The starting design is an 84-residue helical minibinder set against bS18, a protein of the bacterial small ribosomal subunit.

Target sequence: MRRKMMRRPRRIIRIKDCPYCKNLIEPDYKEVDNLKHYISERGKILPKSLSGICQKHQLRLTKSIKQARYLALLPFLVRPS

Starting design: GLSPEEAFLLAYEFIGAARAYRARGGRFSPELMARMERSFRRLDERYPDLMREDLSDEELARRLAESQDPEAIELEREVIRAAQ

Here is the predicted structure of the unmutated complex.
């Protein structure tokens, strides 16, 4: 069953709704299942406007995902032909 | 030092070997993971564009090879050996 499509978000997500801020957690390269929520099926990091993550946590999340990729815990971007 | 072609092949093998090892349930030792973590921090600090969010395996290997970073090269060899 296909989950909700994220192609064309029409809503500006408020920063106070950031999942990391709301739940008092931080991005962690070892928490692969958490990081997977914020990458596309092709491995691209989702923009904060789509994910609702605040700028501070977006920077930390991006670094955590890059680290996980380097450590072979997450895939890199699948290049289109 | 390595030739540009040798460095690329090493980096590409490192990326592929690490991925294949993980895919078959392999785990790196805590010591090797710590070395990989330190290498990531050093490379990210020295070469901020090296690990751009949209890199493919080939693009990462090319940038690793272009860096000619001796600690990264040694780590790549160690990871390949560990992934045997």
């Amino acid at each position: 069953m296909r989950r909700k499509m994220m192609r064309r978000p029409r809503r500006i997500i408020r920063i106070k709704d950031c999942p990391y801020c709301k739940n008092l957690i931080e991005p962690d390269y070892k928490e692969v299942d958490n990081l997977k929520h914020y990458i596309s099926e092709r491995g691209k990091i989702l923009p904060k406007s789509l994910s609702g993550i605040c700028q501070k946590h977006q920077l930390r999340l991006t670094k955590s995902i890059k680290q996980a990729r380097y450590l072979a815990l997450l895939p890199f971007l699948v290049r289109p032909s | 030092g390595l030739s540009p072609e040798e460095a690329f092949l090493l980096a590409y093998e490192f990326i592929g070997a690490a991925r294949a090892y993980r895919a078959r349930g392999g785990r790196f030792s805590p010591e090797l993971m710590a070395r990989m973590e330190r290498s990531f921090r050093r490379l990210d600090e020295r070469y901020p564009d090296l690990m751009r969010e949209d890199l493919s395996d080939e693009e990462l290997a090319r940038r690793l090879a272009e860096s000619q970073d001796p600690e990264a090269i040694e780590l790549e060899r160690e990871v390949i050996r560990a992934a045997q």

The binder's second helix lies along a target helix, with Met36 on the target's Leu71 and Phe40 against its Lys63, Lys66, Gln67 and Tyr70. The binder's Phe14, Ser39, Leu43 and Met51 also gather around that tyrosine. Nearby target loops supply the rest: the binder's Arg22 meets Ala72 and Leu73, Glu37 meets Tyr29, and the stretch from Glu53 to Leu60 reaches Ile45, Phe76 and Leu77.

All structures and binding outcomes here are computational estimates, and none has been measured. Each mutant is built from and compared with the template, the best design so far. Substitutions are always in the binder.

What does A18T+S39I do to the starting design? Ala18 in the first helix grazes the target's Ala72, while Ser39 in the second packs and hydrogen-bonds with the target's Tyr70.

Prediction: A loss, with no reliable placement for the mutant. Isoleucine has no hydroxyl to continue the hydrogen bond, and both new residues are beta-branched, which helices tend to disfavor. Either substitution could be responsible.

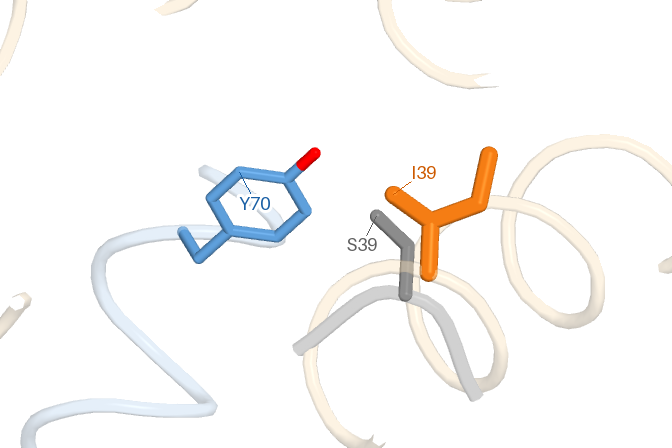
S39I beside the target's Tyr70, with the old side chain gray, the new one orange and target residues blue. Here and below, any dashes link polar atoms that lie close in one sampled model; the description keeps to bonds found in a majority of the models.

How does the second helix take E37L+F40Y+L43H? Glu37 packs and hydrogen-bonds with the target's Tyr29. Phe40 rests on the target's Lys63, Lys66, Gln67 and Tyr70, and Leu43 shares that tyrosine.

Prediction: The result is a loss, and the binding mode is uncertain. Adding polar groups at two hydrophobic contacts while removing a hydrogen-bonding side chain may be a poor exchange.

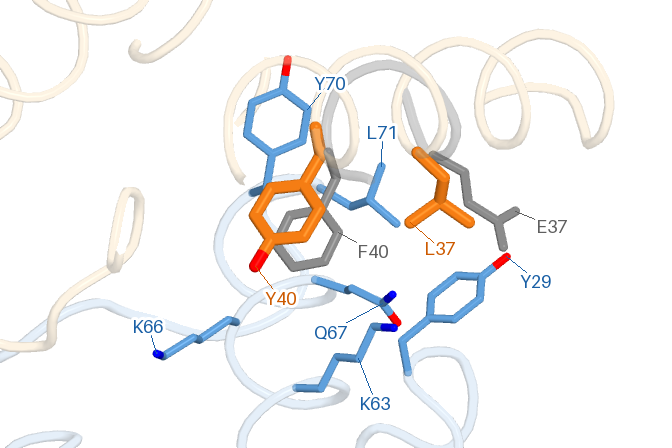
F40Y and E37L with the target's Tyr29, Lys63, Lys66, Gln67, Tyr70 and Leu71.

What about F28M+R52I? Phe28 sits in a loop with no steady target contact, and Arg52 in the third helix only brushes the target's Lys66 and Arg69.

Prediction: This mutant registers a loss and has no dependable pose. Such faint contacts do not explain it, though an effect on the binder's own fold is possible.

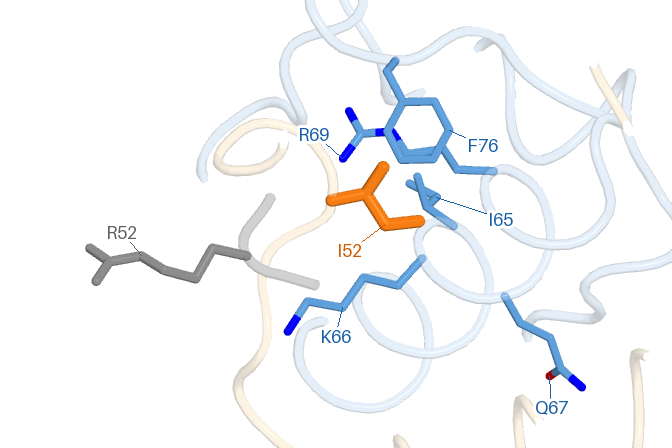
R52I overlaid on the template's pose, near the target's Lys66, Gln67 and Arg69.

What happens with D44L alone? Asp44, on the second helix, just reaches the target's Lys63.

Prediction: A loss follows, and the complex cannot be modelled with confidence. Removing a negative charge near the lysine may cost an attraction that leucine does not repay in this template.

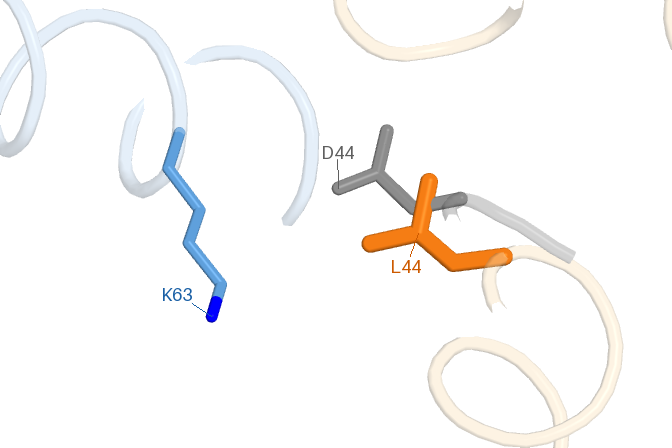
D44L next to the target's Lys63.

How does E37Q+E53D+L60K fare? Glu37 engages the target's Tyr29. Glu53, in a loop, packs on the target's Ile45 and hydrogen-bonds to Arg69 through its own backbone. Leu60 in the fourth helix rests on the target's Phe76.

Prediction: It comes out as a loss, without a trustworthy pose. The mutant drops an acid, shortens another and puts a positive charge at a hydrophobic contact, any of which might suit this basic target poorly.

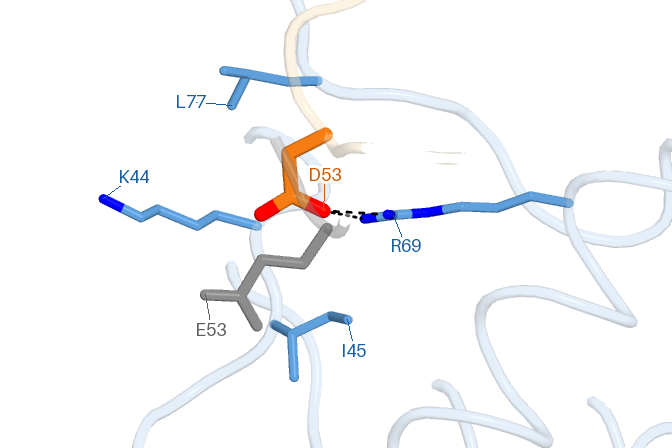
E53D with the target's Lys44, Ile45, Arg69 and Leu77.

What comes of R19P+R22N+L55F? In the first helix, Arg19 skims the target's Ala72, Pro75 and Phe76, and Arg22 packs on its Ala72 and Leu73. The loop residue Leu55 pairs backbone to backbone with the target's Leu77.

Prediction: A loss, with the binder's position left unresolved. Proline within a helix is a likely culprit because it interrupts backbone hydrogen bonding, but asparagine also lacks the reach of Arg22.

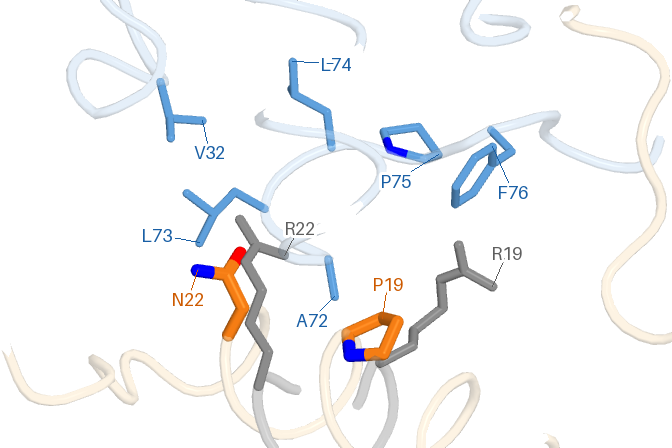
R22N and R19P near the target's Ala72, Leu73, Pro75 and Phe76.

Where does E37W+D44Q+M51D lead? Glu37 bonds to the target's Tyr29, and Asp44 grazes its Lys63. Met51 packs on the target's Lys66 and Tyr70, with a hydrogen bond from its backbone to the lysine.

Prediction: The outcome is a loss, and no convincing complex emerges. Aspartate probably cannot replace methionine's nonpolar packing, although the bulky tryptophan or the missing acid at 44 could matter too.

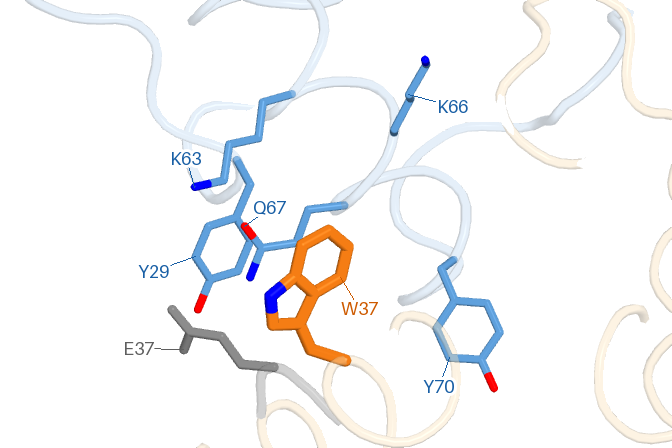
E37W with the target's Tyr29, Lys63, Lys66, Gln67 and Tyr70.

What does the charge reversal R41E do? Arg41 lies on the second helix and makes no lasting contact with the target.

Prediction: A gain, and this mutant becomes the template. Glu41 forms a salt bridge with the target's Lys63. The lone substitution earns the credit, probably because it turns a like charge near the lysine into an opposite one.

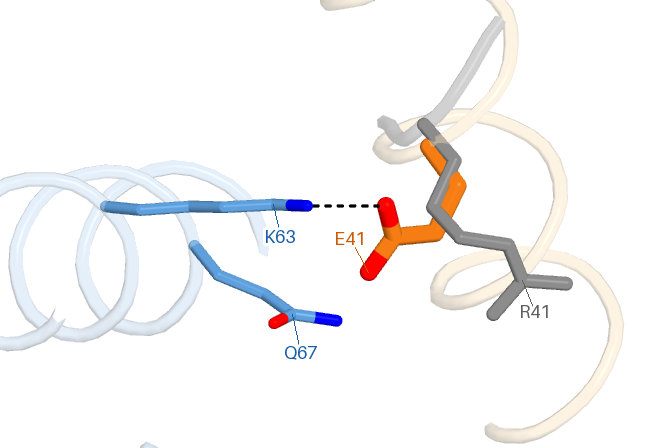
R41E with the target's Lys63 and Gln67.

With Glu41 in place, what is the effect of D54E+L60F? The loop residue Asp54 has only a glancing contact with the target's Leu77, and Leu60 packs on its Phe76.

Prediction: The gain is large, and both substitutions join the template. Glu54 packs on the target's Lys44 and Ile45, hydrogen-bonds to the Ile45 backbone and forms a salt bridge with Arg69, while its own backbone bonds to Arg79. Phe60 contacts both Tyr70 and Phe76 of the target. The binder's Ile15 also gains Phe76, and Met51 leaves Tyr70. A longer acid and a broader ring seem to span gaps, though their separate shares are unknown.

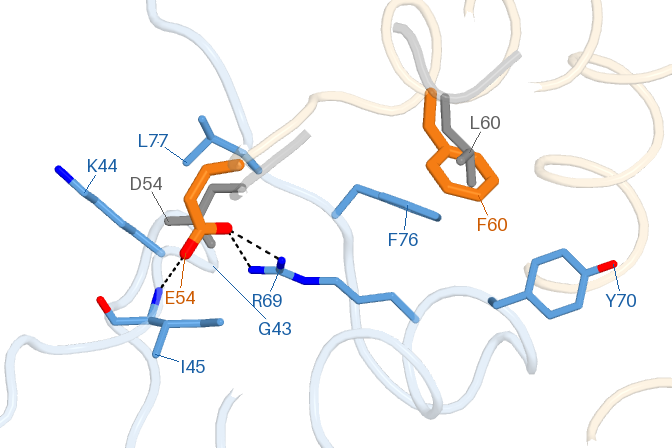
D54E and L60F among the target's Lys44, Ile45, Arg69, Tyr70, Phe76 and Leu77.

How does this template respond to E37S+D57R+E59P? Glu37 still engages the target's Tyr29. In the fourth helix, Asp57 packs on the target's Phe76 and Glu59 forms a salt bridge with its Arg79.

Prediction: It suffers a large loss. Ser37 hydrogen-bonds to the target's Gln67 in place of Tyr29, Arg57 hardly meets Phe76, and Pro59 has no stable contact. The backbone bonds from the binder's Glu54 to Arg79 and Leu55 to Leu77 vanish. New contacts, including a salt bridge from the binder's Asp44 to Lys63, do not compensate. Proline and the shift toward positive charge may unsettle this loop and helix.

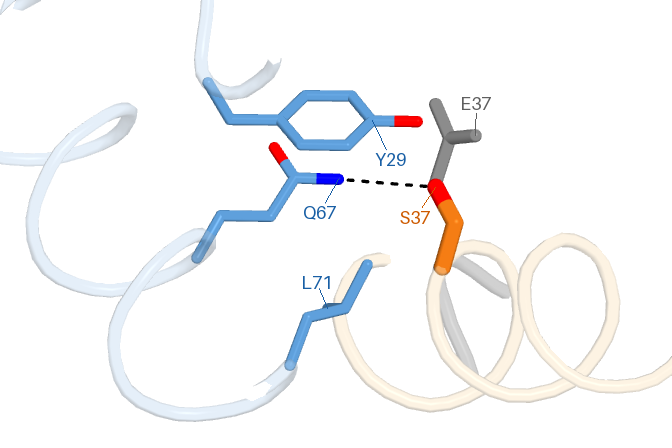
E37S with the target's Tyr29, Gln67 and Leu71.

What about E37Y+D44L+A72S? Glu37 packs and hydrogen-bonds with the target's Tyr29, and Asp44 lightly touches its Lys63. The binder's Ala72, in the fifth helix, has no steady target contact.

Prediction: A gain, so all three are carried forward. Tyr37 packs on the target's Tyr29 and Gln67, with a backbone hydrogen bond to the latter. Leu44 packs on Lys63, and Ser72 stays out of the interface. The binder's Met36 gains Tyr70 as Leu43 leaves it, Phe40 leaves Lys63, Met51 gains Thr62, and Leu50 takes over Met51's backbone bond to Lys66.

D44L alone gave a predicted loss earlier, so context appears to matter. Perhaps Glu41 now meets the lysine's charge and frees position 44 for packing, or perhaps Tyr37 supplies the gain.

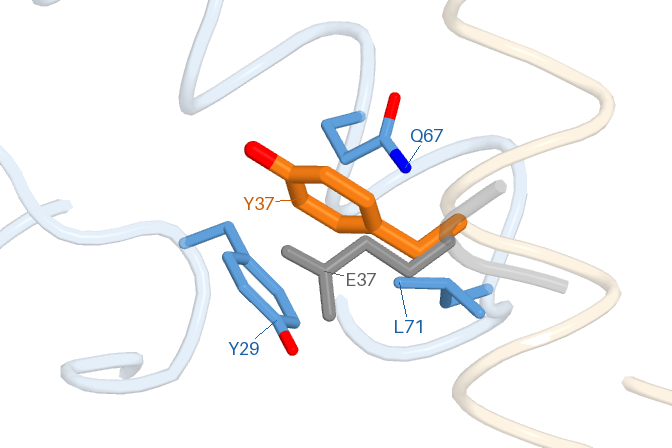
E37Y with the target's Tyr29, Gln67 and Leu71.

What follows from M51R+E54M? Met51 now packs on the target's Thr62 and Lys63. Glu54 contacts the target's Lys44, Ile45, Arg69 and Arg79.

Prediction: A large loss, with no credible pose. Methionine cannot keep the salt bridge to Arg69, and arginine brings positive charge near Lys63, so both substitutions plausibly hurt.

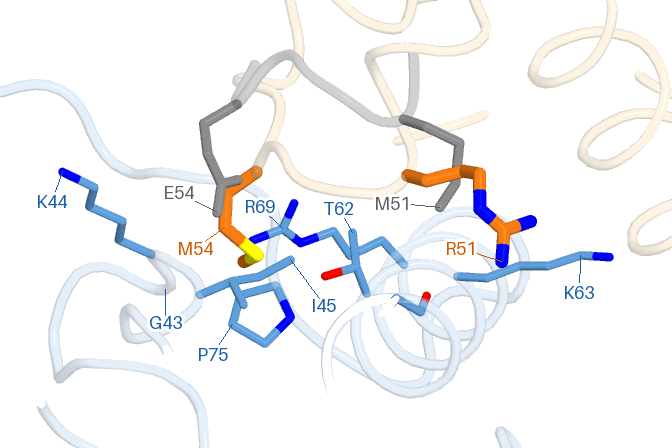
E54M and M51R overlaid on the template's pose, with the target's Lys44, Ile45, Thr62, Lys63 and Arg69.

How do the conservative substitutions M36I+E53Q fare? Met36 packs on the target's Tyr70 and Leu71, and the backbone of Glu53 now hydrogen-bonds to its Lys66.

Prediction: They produce a large loss and leave the binding mode in doubt. Branched isoleucine may fit less well than flexible methionine. Glutamine could keep a backbone bond, but gives up negative charge beside a lysine.

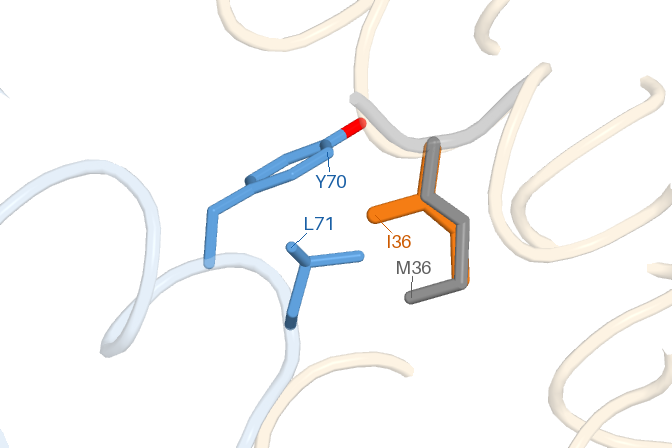
M36I overlaid on the template's pose, by the target's Tyr70 and Leu71.

What does L44F+E54M do? Leu44 lies against the target's Lys63, while Glu54 bonds to its Ile45 backbone and Arg69.

Prediction: The loss is large, and the mutant cannot be placed reliably. Both mutants containing E54M lose heavily, which points toward the acid's importance, though neither isolates it. Phenylalanine might also crowd the lysine.

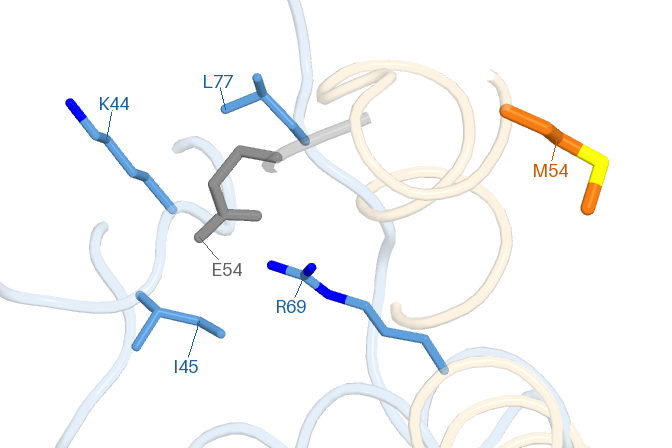
E54M overlaid on the template's pose, with the target's Lys44, Ile45, Arg69 and Leu77.

Where does F14M+E53R+E59V leave the design? Phe14 packs on the target's Tyr70, the Glu53 backbone bonds to its Lys66, and Glu59 pairs with its Arg79.

Prediction: At a large loss, with the pose unresolved. Removing two acids and adding an arginine probably weakens attraction to the basic surface, and an aromatic contact is given up as well.

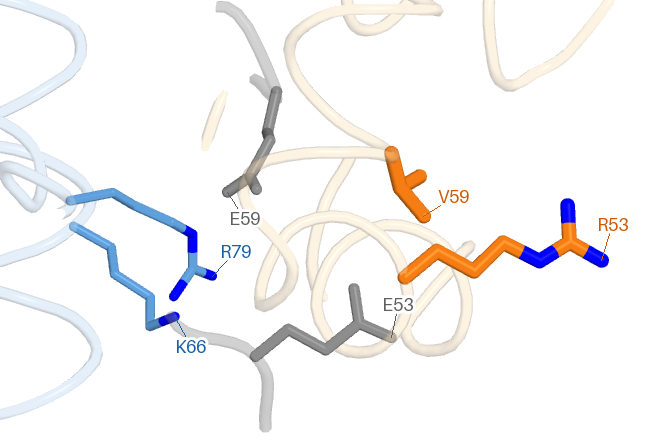
E53R and E59V overlaid on the template's pose, near the target's Lys66 and Arg79.

What is the result of F14W+L50E+E59Q? Phe14 rests on the target's Tyr70, Leu50 in the third helix bonds through its backbone to Lys66, and Glu59 makes the salt bridge to Arg79.

Prediction: A large loss, and the modelled arrangement is too uncertain to read. Tryptophan may be too big for the cluster around Tyr70, and glutamine cannot form the salt bridge. A charge at 50 could also disturb the binder's own packing.

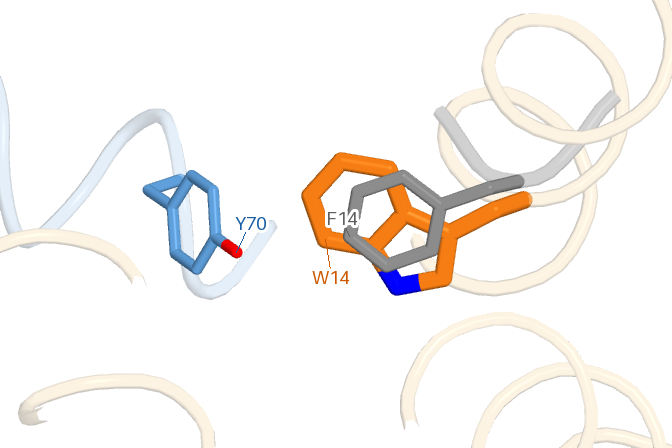
F14W beside the target's Tyr70.

What happens when Y37E+E54D+F60L restores three starting residues? Tyr37 packs on the target's Tyr29 and Gln67, Glu54 contacts its Lys44, Ile45, Arg69 and Arg79, and Phe60 spans its Tyr70 and Phe76.

Prediction: The reversal brings a large loss. Glu37 regains the hydrogen bond to Tyr29 but leaves Gln67. Asp54 forms salt bridges with Lys66 and Arg69 yet lets go of Lys44, Ile45 and Arg79, and Leu60 only grazes Tyr70. The binder's Met33 gains Leu73, but Ile15 loses Phe76, Met36 loses Tyr70, and Arg22 loses a bond to the Leu71 backbone. Charge pairing alone seems unable to replace the reach and packing of the larger side chains.

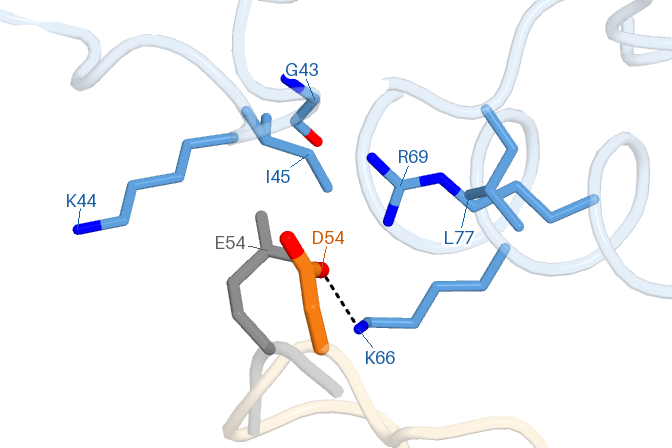
E54D with the target's Lys44, Ile45, Lys66, Arg69 and Leu77.

The best design overall is E37Y+R41E+D44L+D54E+L60F+A72S, a large predicted gain over the start with a confidently modelled interface.

Final design: GLSPEEAFLLAYEFIGAARAYRARGGRFSPELMARMYRSFERLLERYPDLMREELSDEEFARRLAESQDPESIELEREVIRAAQ

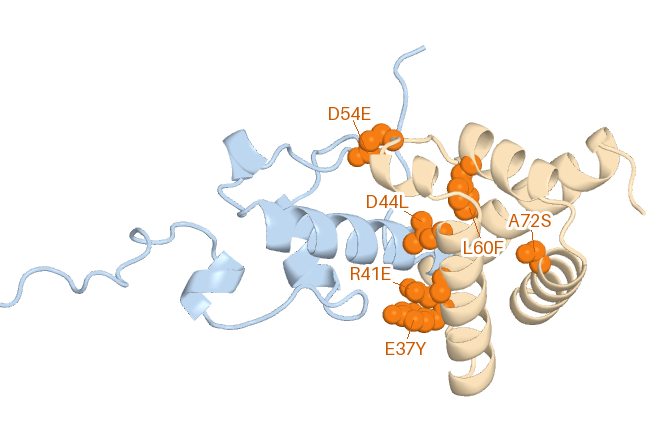
The final complex, with the target pale blue, the binder pale orange and side chains that differ from the start as orange spheres.

The predictions favor a binder that covers the target's Tyr70, Leu71 and Phe76 with hydrophobic side chains: Phe14, Ile15, Met33, Met36, Phe40, Phe60 and Leu64. The binder's Ser39 adds a hydrogen bond to Tyr70, Tyr37 lies against Tyr29 and Gln67, and the long Arg22 reaches the target's Ala72 and Leu73.

Around that patch they favor acids facing the target's basic residues: Glu41 for Lys63, Glu59 for Arg79, and Glu54 for Arg69, where glutamate's length also appears to reach the Ile45 backbone. Backbone bonds from the binder's Leu50 and Glu53 to Lys66, and Leu55 to Leu77, complete the interface. Leu44 appears in a predicted gain only alongside other substitutions.

The predictions disfavor prolines in the contacting helices, polar replacements in the hydrophobic patch, shorter side chains at 54 and 60, and trading interface glutamates at 53, 54 or 59 for neutral or positive residues. Most of these lessons come from combined substitutions, so they are firmer as a pattern than at any single position.